# Minibinder replacements against an Enterobacterales tyrosine-type recombinase/integrase

Target, a tyrosine-type recombinase/integrase from Enterobacterales: SKNASLIDPPLVIQNCHAQKPPDTVSTLPTLKLAVKLILITMVRKTEFIMATWKEVDFSKGTWTIPSDRMKGSRSHVIYLPHQAQDLMVGLQMCAGGSDYLLPGRYSTSKPLSNAALNSVIDRAVAAAADAGENLQPLTVHDLRRTASTLLHEAGFPSDWIEKALAHEQKGVRAVYNKAEYSRQRAYMLQQWANMVDAWINGEHYDLVPFSPSAFEKWMNEQ

Starting minibinder, the first working design: MTQEEKEEKAREIARGQYKIAKRMYKEFEERVENGELSEEEIDKELAKIDFIYNVTDAFLYAVFDGDSDVESYEDFFAFVVEYYLKNYN

A model of the two together, with the target as the first chain:
């Protein structure tokens, strides 16, 4: 599968603790954290680039993308698995007080450009090739597609996946099915993040099938 | 065309557009390094490059979501450019 397996979250987090130059925000370590976060949360690239800390509620573990940044008519809530919450903390430590999760290279009062984010992905692919690793060229959209495909193959309900992708329902269903699947999506993203971590850490990748009984147990423990 | 064939053709088109944007960004970085751009010019150049990425991304998502035809890329691009010019002078 296409993923961020060449990203080393412990190494990136450690680099975020290093002192930052006075005239720059360290963008390379934060961009490595960003790629993993996009994979885990399944957001569109532009939704993430424009994100601000006001949208993140660390006490609830949620990231709410306001309606004016969504193509639909509603805001989109992302229920952050523990791994994503850790990544958000790392990003905040690297942001140097900027309002943006990914501050601009040339002005921290602006978000990072789309071009800069893609440049980091390109450099990560090049670095993997130099190290003799085979990381196929990929786009951010490929990350979303891979996540969607694997969650479907794991047997998660399509309605949960569609809501996590912020896809609008169509037709008669949209008229009367107003479910947000909040707790279901929180569970699903936590399971997805666990699978991604196992994969990144070099463990045997086994697609963990959706278990209704495991979900019910999880629901009772929340 | 099957959905899979549409998606692969869309990826091929997108790779071409991303290659153009990547070249523009590399040239932009060299101009910044050489002190050739004011802060306002930096913003304008980044906006031009990001526009290519944004339109290409929008095209890919539309094809993958089943909302667009790959043969409509030029029309889709023109529509997004017109929308952008009307809403972001």
């Amino acid at each position: 599968s296409k993923n961020a397996s060449l990203i080393d979250p412990p190494l990136v987090i450690q680099n975020c603790h290093a002192q930052k130059p006075p005239d720059t925000v360290s963008t390379l370590p934060t961009l490595k954290l960003a790629v993993k976060l996009i994979l885990i949360t399944m957001v569109r690239k532009t939704e993430f680039i424009m994100a601000t800390w006001k949208e993140v509620d660390f006490s609830k573990g949620t990231w709410t993308i306001p309606s004016d940044r969504m193509k639909g008519s509603r805001s989109h809530v992302i229920y952050l698995p523990h791994q994503a919450q850790d990544l958000m903390v790392g990003l905040q430590m690297c942001a140097g007080g900027s309002d943006y999760l990914l501050p601009g290279r040339y002005s921290t009062s602006k978000p990072l450009s789309n071009a800069a984010l893609n440049s980091v992905i390109d450099r990560a692919v090049a670095a993997a090739a130099d190290a003799g690793e085979n990381l196929q060229p990929l786009t951010v959209h490929d990350l979303r597609r891979t996540a969607s495909t694997l969650l479907h193959e794991a047997g998660f309900p399509s309605d949960w996946i569609e809501k996590a992708l912020a896809h609008e329902q169509k037709g008669v269903r949209a008229v009367y099915n107003k479910a947000e699947y909040s707790r279901q999506r929180a569970y699903m993203l936590q399971q997805w993040a666990n699978m991604v971590d196992a994969w990144i850490n070099g463990e045997h990748y086994d697609l963990v099938p959706f278990s209704p009984s495991a979900f019910e147990k999880w629901m009772n423990e929340q | 065309m099957t959905q899979e064939e549409k998606e692969e053709k869309a990826r091929e088109i997108a790779r071409g557009q991303y290659k153009i944007a990547k070249r523009m960004y590399k040239e932009f970085e060299e101009r910044v390094e050489n002190g050739e751009l004011s802060e306002e010019e930096i913003d304008k150049e980044l906006a031009k490059i990001d526009f290519i990425y944004n339109v290409t991304d929008a095209f890919l998502y539309a094809v993958f979501d089943g909302d667009s035809d790959v043969e409509s890329y030029e029309d889709f691009f023109a529509f997004v450019v017109e929308y952008y010019l009307k809403n972001y002078n």

Every structure and binding effect described on this page was computed; none was measured.

## Helices 1 and 2 across R105, Y106 and N114

The first design carried three replacements: E29D and V32L in helix 1, and D50G in helix 2. With them installed, the binder was predicted to prove far inferior to the working design, which stayed as it was. In the working design, E29 formed a salt bridge with target R105, V32 packed against target Y106, and D50 packed on target S113 and N114 while its side chain hydrogen-bonded to the backbone of N114 and A115. No reliable pose came back for the variant, so its new contacts are unknown. One plausible factor is that glycine left nothing at position 50 to make D50's contacts, but the three replacements were not separated.

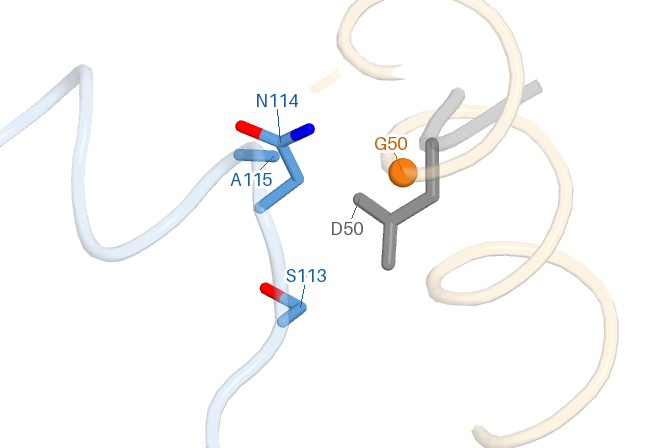
Close-up of D50G laid onto the earlier design's pose, with the old side chain in gray, the new one in orange and target residues S113, N114 and A115 in blue. Here and below, any dashes link polar atoms that lie close in one sampled model; some don't hold up in repeat predictions, and the text doesn't count them.

The next design combined E7L and R11K in helix 1 with D50E in helix 2. This set was flagged as probably much looser than the running best, again only a prediction, and was not carried forward. E7 had paired with target R145 and R11 with target D142, both through salt bridges, while D50 held the S113–A115 stretch. The modelled pose was too uncertain to show what replaced those contacts. Leucine has no charge to offer R145, which may have contributed. D50E kept the negative charge but lengthened the side chain; its own share of the loss cannot be isolated.

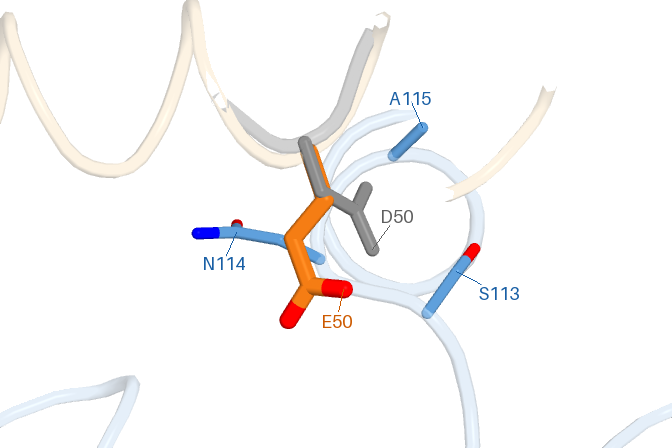
Close-up of D50E laid onto the earlier design's pose, with target residues S113, N114 and A115.

R11Q in helix 1 was then joined by D43N and Y53R in helix 2. With these replacements, the binder appeared in the predictions to bind the target much less tightly, and the working design was kept. Before the change, R11 had its salt bridge with target D142, D43 had one with target K110, and Y53 packed on target N114, A115 and N118. The new side chains could not be placed with confidence. Two of the replacements, R11Q and D43N, swapped a charged side chain for a neutral one opposite a charged target residue, a likely but unproven part of the loss.

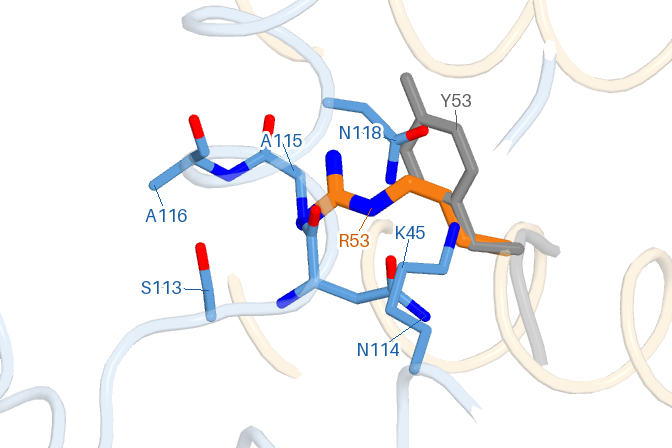
Close-up of Y53R laid onto the earlier design's pose, with target residues K45, S113, N114, A115, A116 and N118.

## From Y106 to H141

K22L and F28W in helix 1 came together with F64L in helix 2. The combination appeared to impair predicted binding to the target, by a plain margin, so it was dropped. K22 had both packed on target D122 and formed a salt bridge with it; L22 still packed there, and on S119, but the salt bridge was gone. W28 kept F28's packing on target Y106. L64 held on to target H141 but lost F64's contact with R145. Elsewhere, E29 gained a salt bridge with target R123, while I42 lost Y106 and D65 lost its hydrogen bond and packing with H167. The missing charge at position 22 may have mattered, though it was only one of several changes.

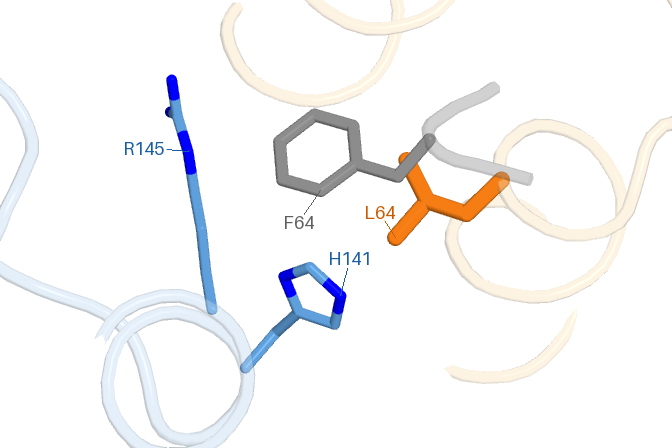
Close-up of F64L, with target residues H141 and R145.

The following design placed D50Y, D57E and D65Y in helix 2. Predicted binding with this set worsened sharply, and the working design stood. D50 had its contacts with target S113, N114 and A115, D57 a salt bridge with target K45, and D65 a salt bridge with target R44 plus a hydrogen bond and packing at H167. No trustworthy pose was available for the variant. D57E kept its negative charge, whereas D50Y and D65Y each gave one up for a bulky aromatic ring. Losing the charge facing R44 is one possible reason for the result.

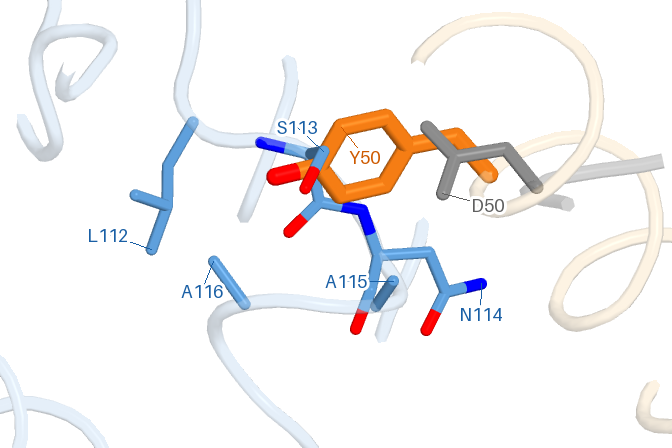
Close-up of D50Y laid onto the earlier design's pose, with target residues L112, S113, N114, A115 and A116.

Y25W and E29F in helix 1 were tried with D43E in helix 2. The variant was annotated as affinity-lowering, with a large predicted drop, and was set aside. Y25 had packed on target A115 and A116, E29 had paired with target R105, and D43 with target K110. What the new residues touched could not be read from the model. Phenylalanine cannot form a salt bridge with R105, a probable cost. Tryptophan is also larger than tyrosine, while D43E preserved the charge, but neither effect was tested alone.

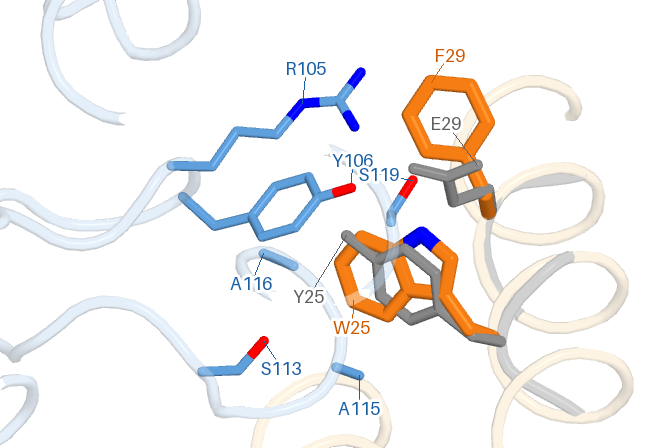
Close-up of Y25W and E29F laid onto the earlier design's pose, with target residues R105, Y106, S113, A115, A116 and S119.

Another design held E29K in helix 1 alongside I49L and N54S in helix 2. With these installed, the binder was predicted to prove inferior to the working design, which remained in place. E29 had its salt bridge with target R105, I49 made only marginal contact with target A115, and N54 hydrogen-bonded to target N114. The variant's contacts were too uncertain to describe. E29K set a positive charge near a positive arginine, so repulsion is a reasonable suspicion, but I49L and N54S changed at the same time.

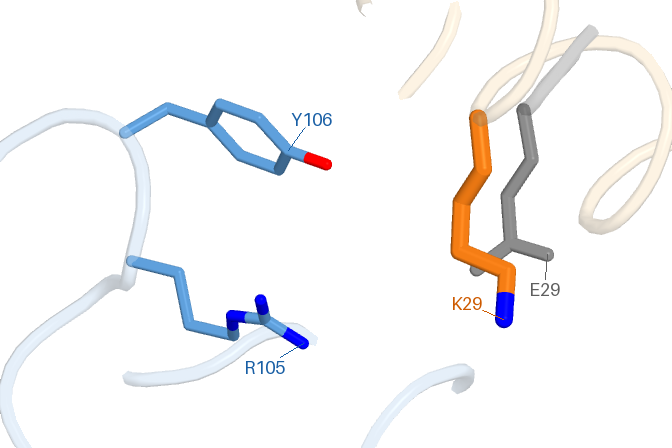
Close-up of E29K, with target residues R105 and Y106.

E29Q in helix 1 was grouped with D50W and D57Y in helix 2. The set was flagged as probably much looser than the running best, on prediction alone, and nothing was carried over. The original residues had formed a salt bridge with target R105 (E29), packing and backbone-directed hydrogen bonds around N114 (D50), and a salt bridge with target K45 (D57). The model offered no dependable view of their successors. All three replacements removed a negative charge, two of them opposite basic target residues, which fits the predicted loss without dividing it among them.

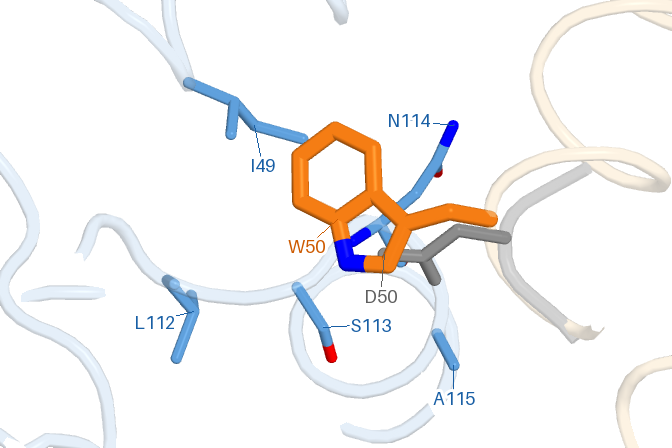
Close-up of D50W laid onto the earlier design's pose, with target residues I49, L112, S113, N114 and A115.

Y25I in helix 1 was combined with L46Q and F64N in helix 2. With all three, the binder appeared, by prediction, to bind the target much less tightly, and the working design was retained. Y25 had packed on target A115 and A116, L46 on target Y106, and F64 on target H141 and R145. The replacements' contacts could not be resolved. Two greasy side chains had become polar and one aromatic ring had become aliphatic, so weaker packing is a fair guess, with no single replacement to blame.

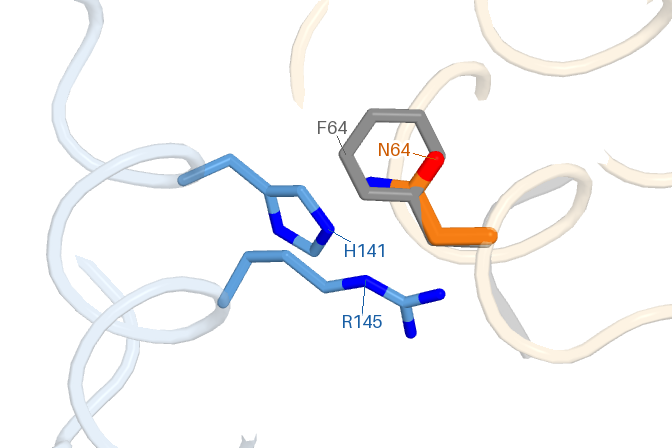
Close-up of F64N laid onto the earlier design's pose, with target residues H141 and R145.

## Helix 2 from Y53 to D65

Y53F was tested alone. It appeared to impair predicted binding severely, and Y53 was kept. The tyrosine had packed on target N114, A115 and N118, and the variant gave no firm pose for comparison. Phenylalanine keeps the aromatic ring and loses only the hydroxyl, so that polar group is implicated. The listed contacts, all packing, do not show what it was doing.

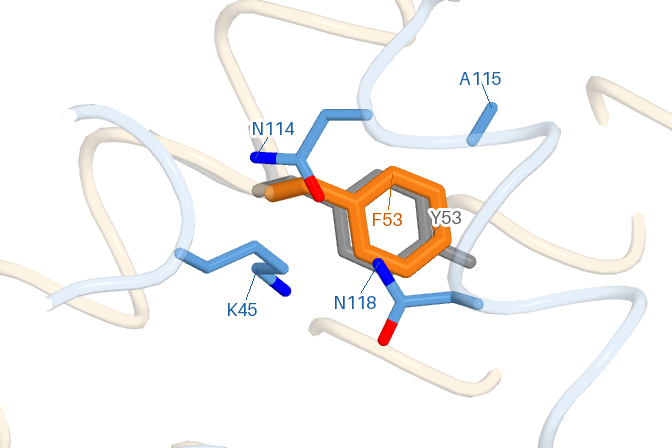
Close-up of Y53F laid onto the earlier design's pose, with target residues K45, N114, A115 and N118.

D65S was also a single replacement. Predicted binding with it worsened greatly, and D65 stayed. The aspartate had formed a salt bridge with target R44, and hydrogen-bonded to and packed on target H167. Serine's contacts were not confidently modelled, but it is smaller and uncharged, so it could not restore the salt bridge. That is the likeliest reason for the drop.

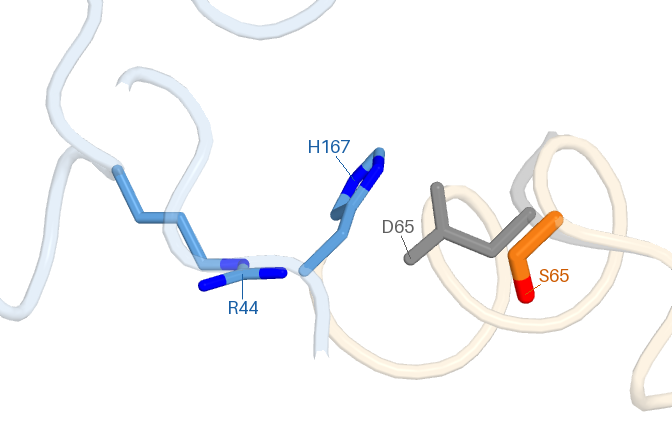
Close-up of D65S laid onto the earlier design's pose, with target residues R44 and H167.

Y61D came next, again alone. The variant was annotated as affinity-enhancing on prediction, by a plain margin, and became the new working design. Y61 had packed on target R44, H141 and R144. D61 packed on R44 and H141, and added a salt bridge with R44 and a hydrogen bond to H141. D57 gained packing and a backbone hydrogen bond at H141, while F64 lost its packing there. A negative charge beside R44 probably suited this basic patch better than a neutral ring.

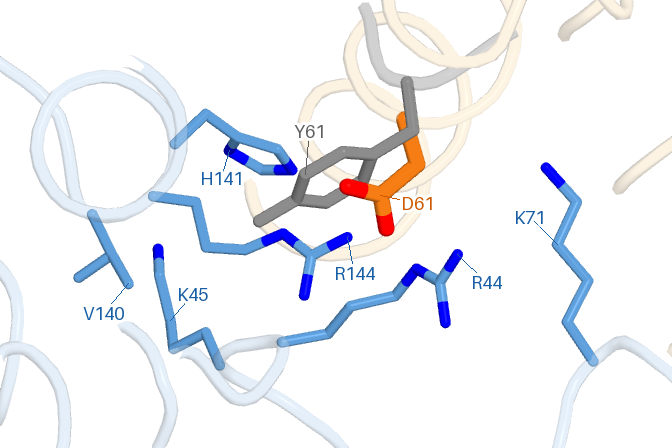
Close-up of Y61D, with target residues R44, K45, K71, V140, H141 and R144.

## G16 on helix 1 and N54 on helix 2

G16P changed a helix 1 position that had no steady contact with the target. With it installed, the binder was predicted to prove equivalent to the working design, and G16 was retained. P16 made no steady contact either. Around target H141, F64 regained packing while D57 and L60 lost theirs, and D57 also lost its backbone hydrogen bond. These shifts do not clearly explain the outcome, though they may have offset one another.

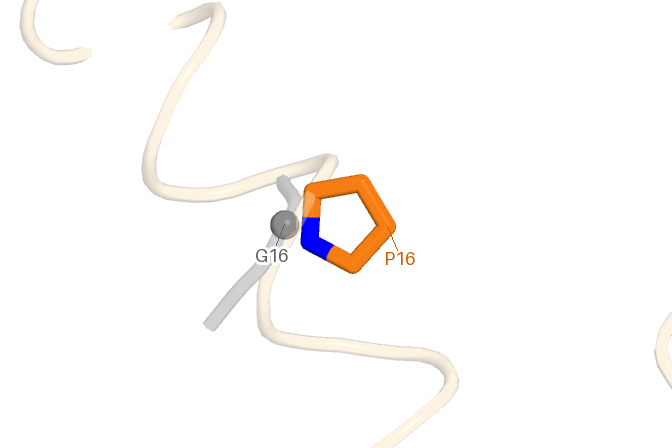
Close-up of G16P, with no target residue close enough to be drawn.

N54P replaced a helix 2 residue that hydrogen-bonded to target N114. It was flagged as probably much looser than the running best, once more a prediction, and was discarded. P54 made only slight contact with N114. D57 lost its hydrogen bond to N114 and both its contacts with H141, while F64 packed on H141 again. Proline's side chain cannot hydrogen-bond, which probably accounts for part of the loss.

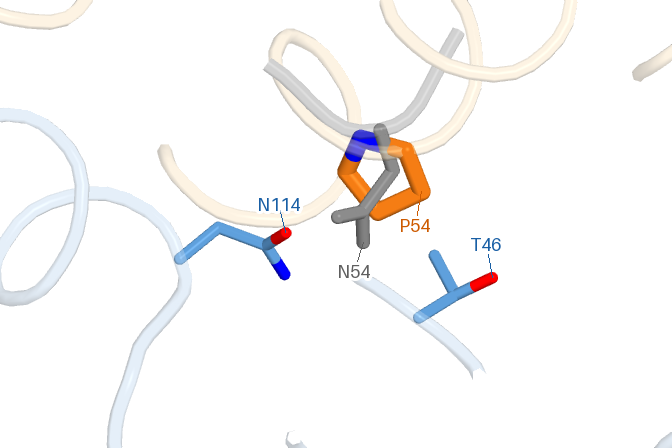
Close-up of N54P, with target residues T46 and N114.

## K71 and helix 3

Q17F in helix 1, A62D in helix 2 and F77L in helix 3 were introduced together. With them, the binder appeared in the predictions to bind the target more tightly, by a plain margin, and all three were carried forward. Positions 17 and 77 had no steady target contact before or after. A62 had only grazed target K71, whereas D62 formed a salt bridge with it. F64 regained packing on target H141 and D61 lost its own. The new opposite-charge pair makes A62D the likeliest contributor, but the set was never split.

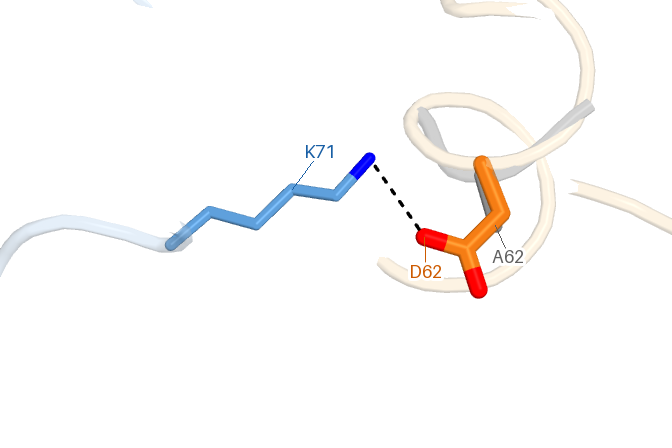
Close-up of A62D, with target residue K71.

Y73P altered helix 3 alone. It appeared to have no effect on predicted binding to the target, and the working design kept Y73. Neither side chain made steady contact with the target, which is consistent with a neutral result.

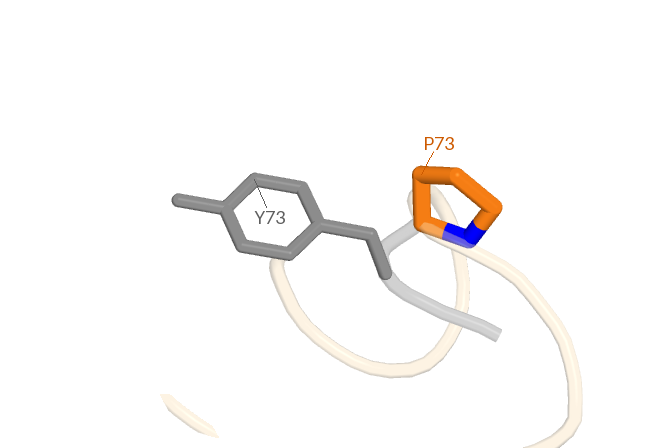
Close-up of Y73P, with the old binder laid onto the new pose and no target residue close enough to be drawn.

D57E in helix 2 was then combined with Y73P and E82D in helix 3. Predicted binding with this set held, and the working design was left unchanged. D57 had a salt bridge with target K45 and a hydrogen bond to N114. E57 kept both and added a hydrogen bond to N118, plus packing and a backbone hydrogen bond at H141, where D61 also packed again. Positions 73 and 82 stayed out of steady contact. The retained negative charge probably helped E57 stand in for D57, although the extra contacts brought no predicted gain.

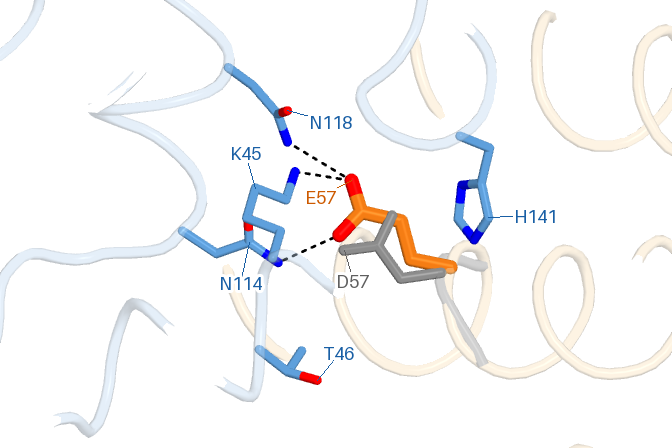
Close-up of D57E, with target residues K45, T46, N114, N118 and H141.

## Helix 1 from E7 to E29

E7K, F28Y and E29A were all placed in helix 1. The variant was annotated as affinity-lowering, with a large predicted drop, and was not adopted. E7 and E29 had held salt bridges with target R145 and R105; K7 and A29 made no steady contact. F28 had packed on target Y106, which Y28 scarcely reached. R11 also lost its salt bridge with target D142, and V32 and L46 lost their packing on Y106, while I49 gained packing on A115. Losing two acidic partners for arginines probably hurt, but the shares of the three replacements remain unknown.

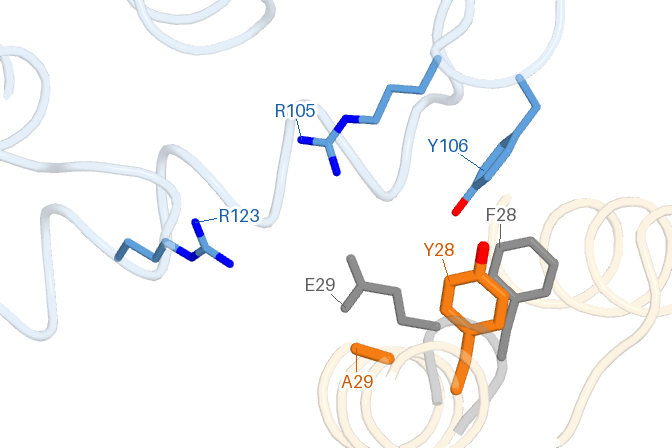
Close-up of F28Y and E29A, with target residues R105, Y106 and R123.

## The resulting complex

The overall best was the working design carrying Y61D, Q17F, A62D and F77L. It was predicted to bind far better than the starting design, in a confidently modelled complex.

Final minibinder: MTQEEKEEKAREIARGFYKIAKRMYKEFEERVENGELSEEEIDKELAKIDFIYNVTDAFLDDVFDGDSDVESYEDFLAFVVEYYLKNYN

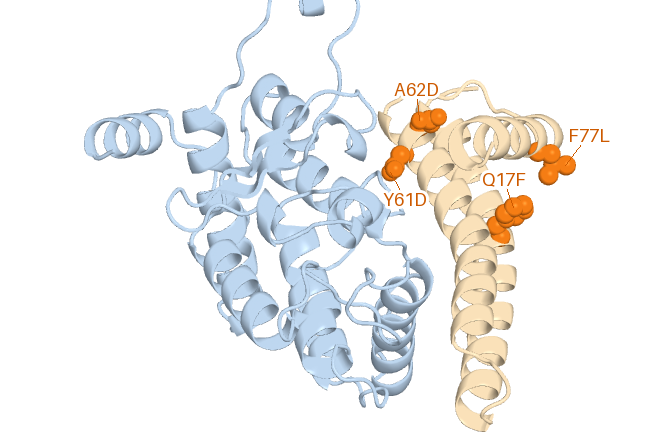
The whole final complex, with the target in pale blue, the binder in pale orange and the side chains that differ from the start as orange spheres.

## What this target wants from a binder

The predictions favored acidic side chains facing the target's basic residues: E7 toward R145, E29 toward R105, D43 toward K110, D57 toward K45, D62 toward K71, and D65 toward R44 and K71. The evidence was clearest at position 65, where D65S failed alone in the predictions, and at 61, where Y61D gained alone. At position 57, glutamate was tolerated in one later set. Elsewhere, the replacements came in groups, so the case for each residue is weaker.

Around Y106, the favored surface was greasy, built from F28, V32, I42 and L46. Near N114, the predictions favored keeping D50, Y53 and N54. Y53F and N54P each did badly alone, while every change at D50 sat in a losing group. K22 and R11 supplied positive charge toward D122 and D142.

The predictions advised against removing or reversing the acidic charges, trimming Y53's hydroxyl or placing proline at 54. Positions 16 and 73, away from the target, accepted proline without a predicted penalty.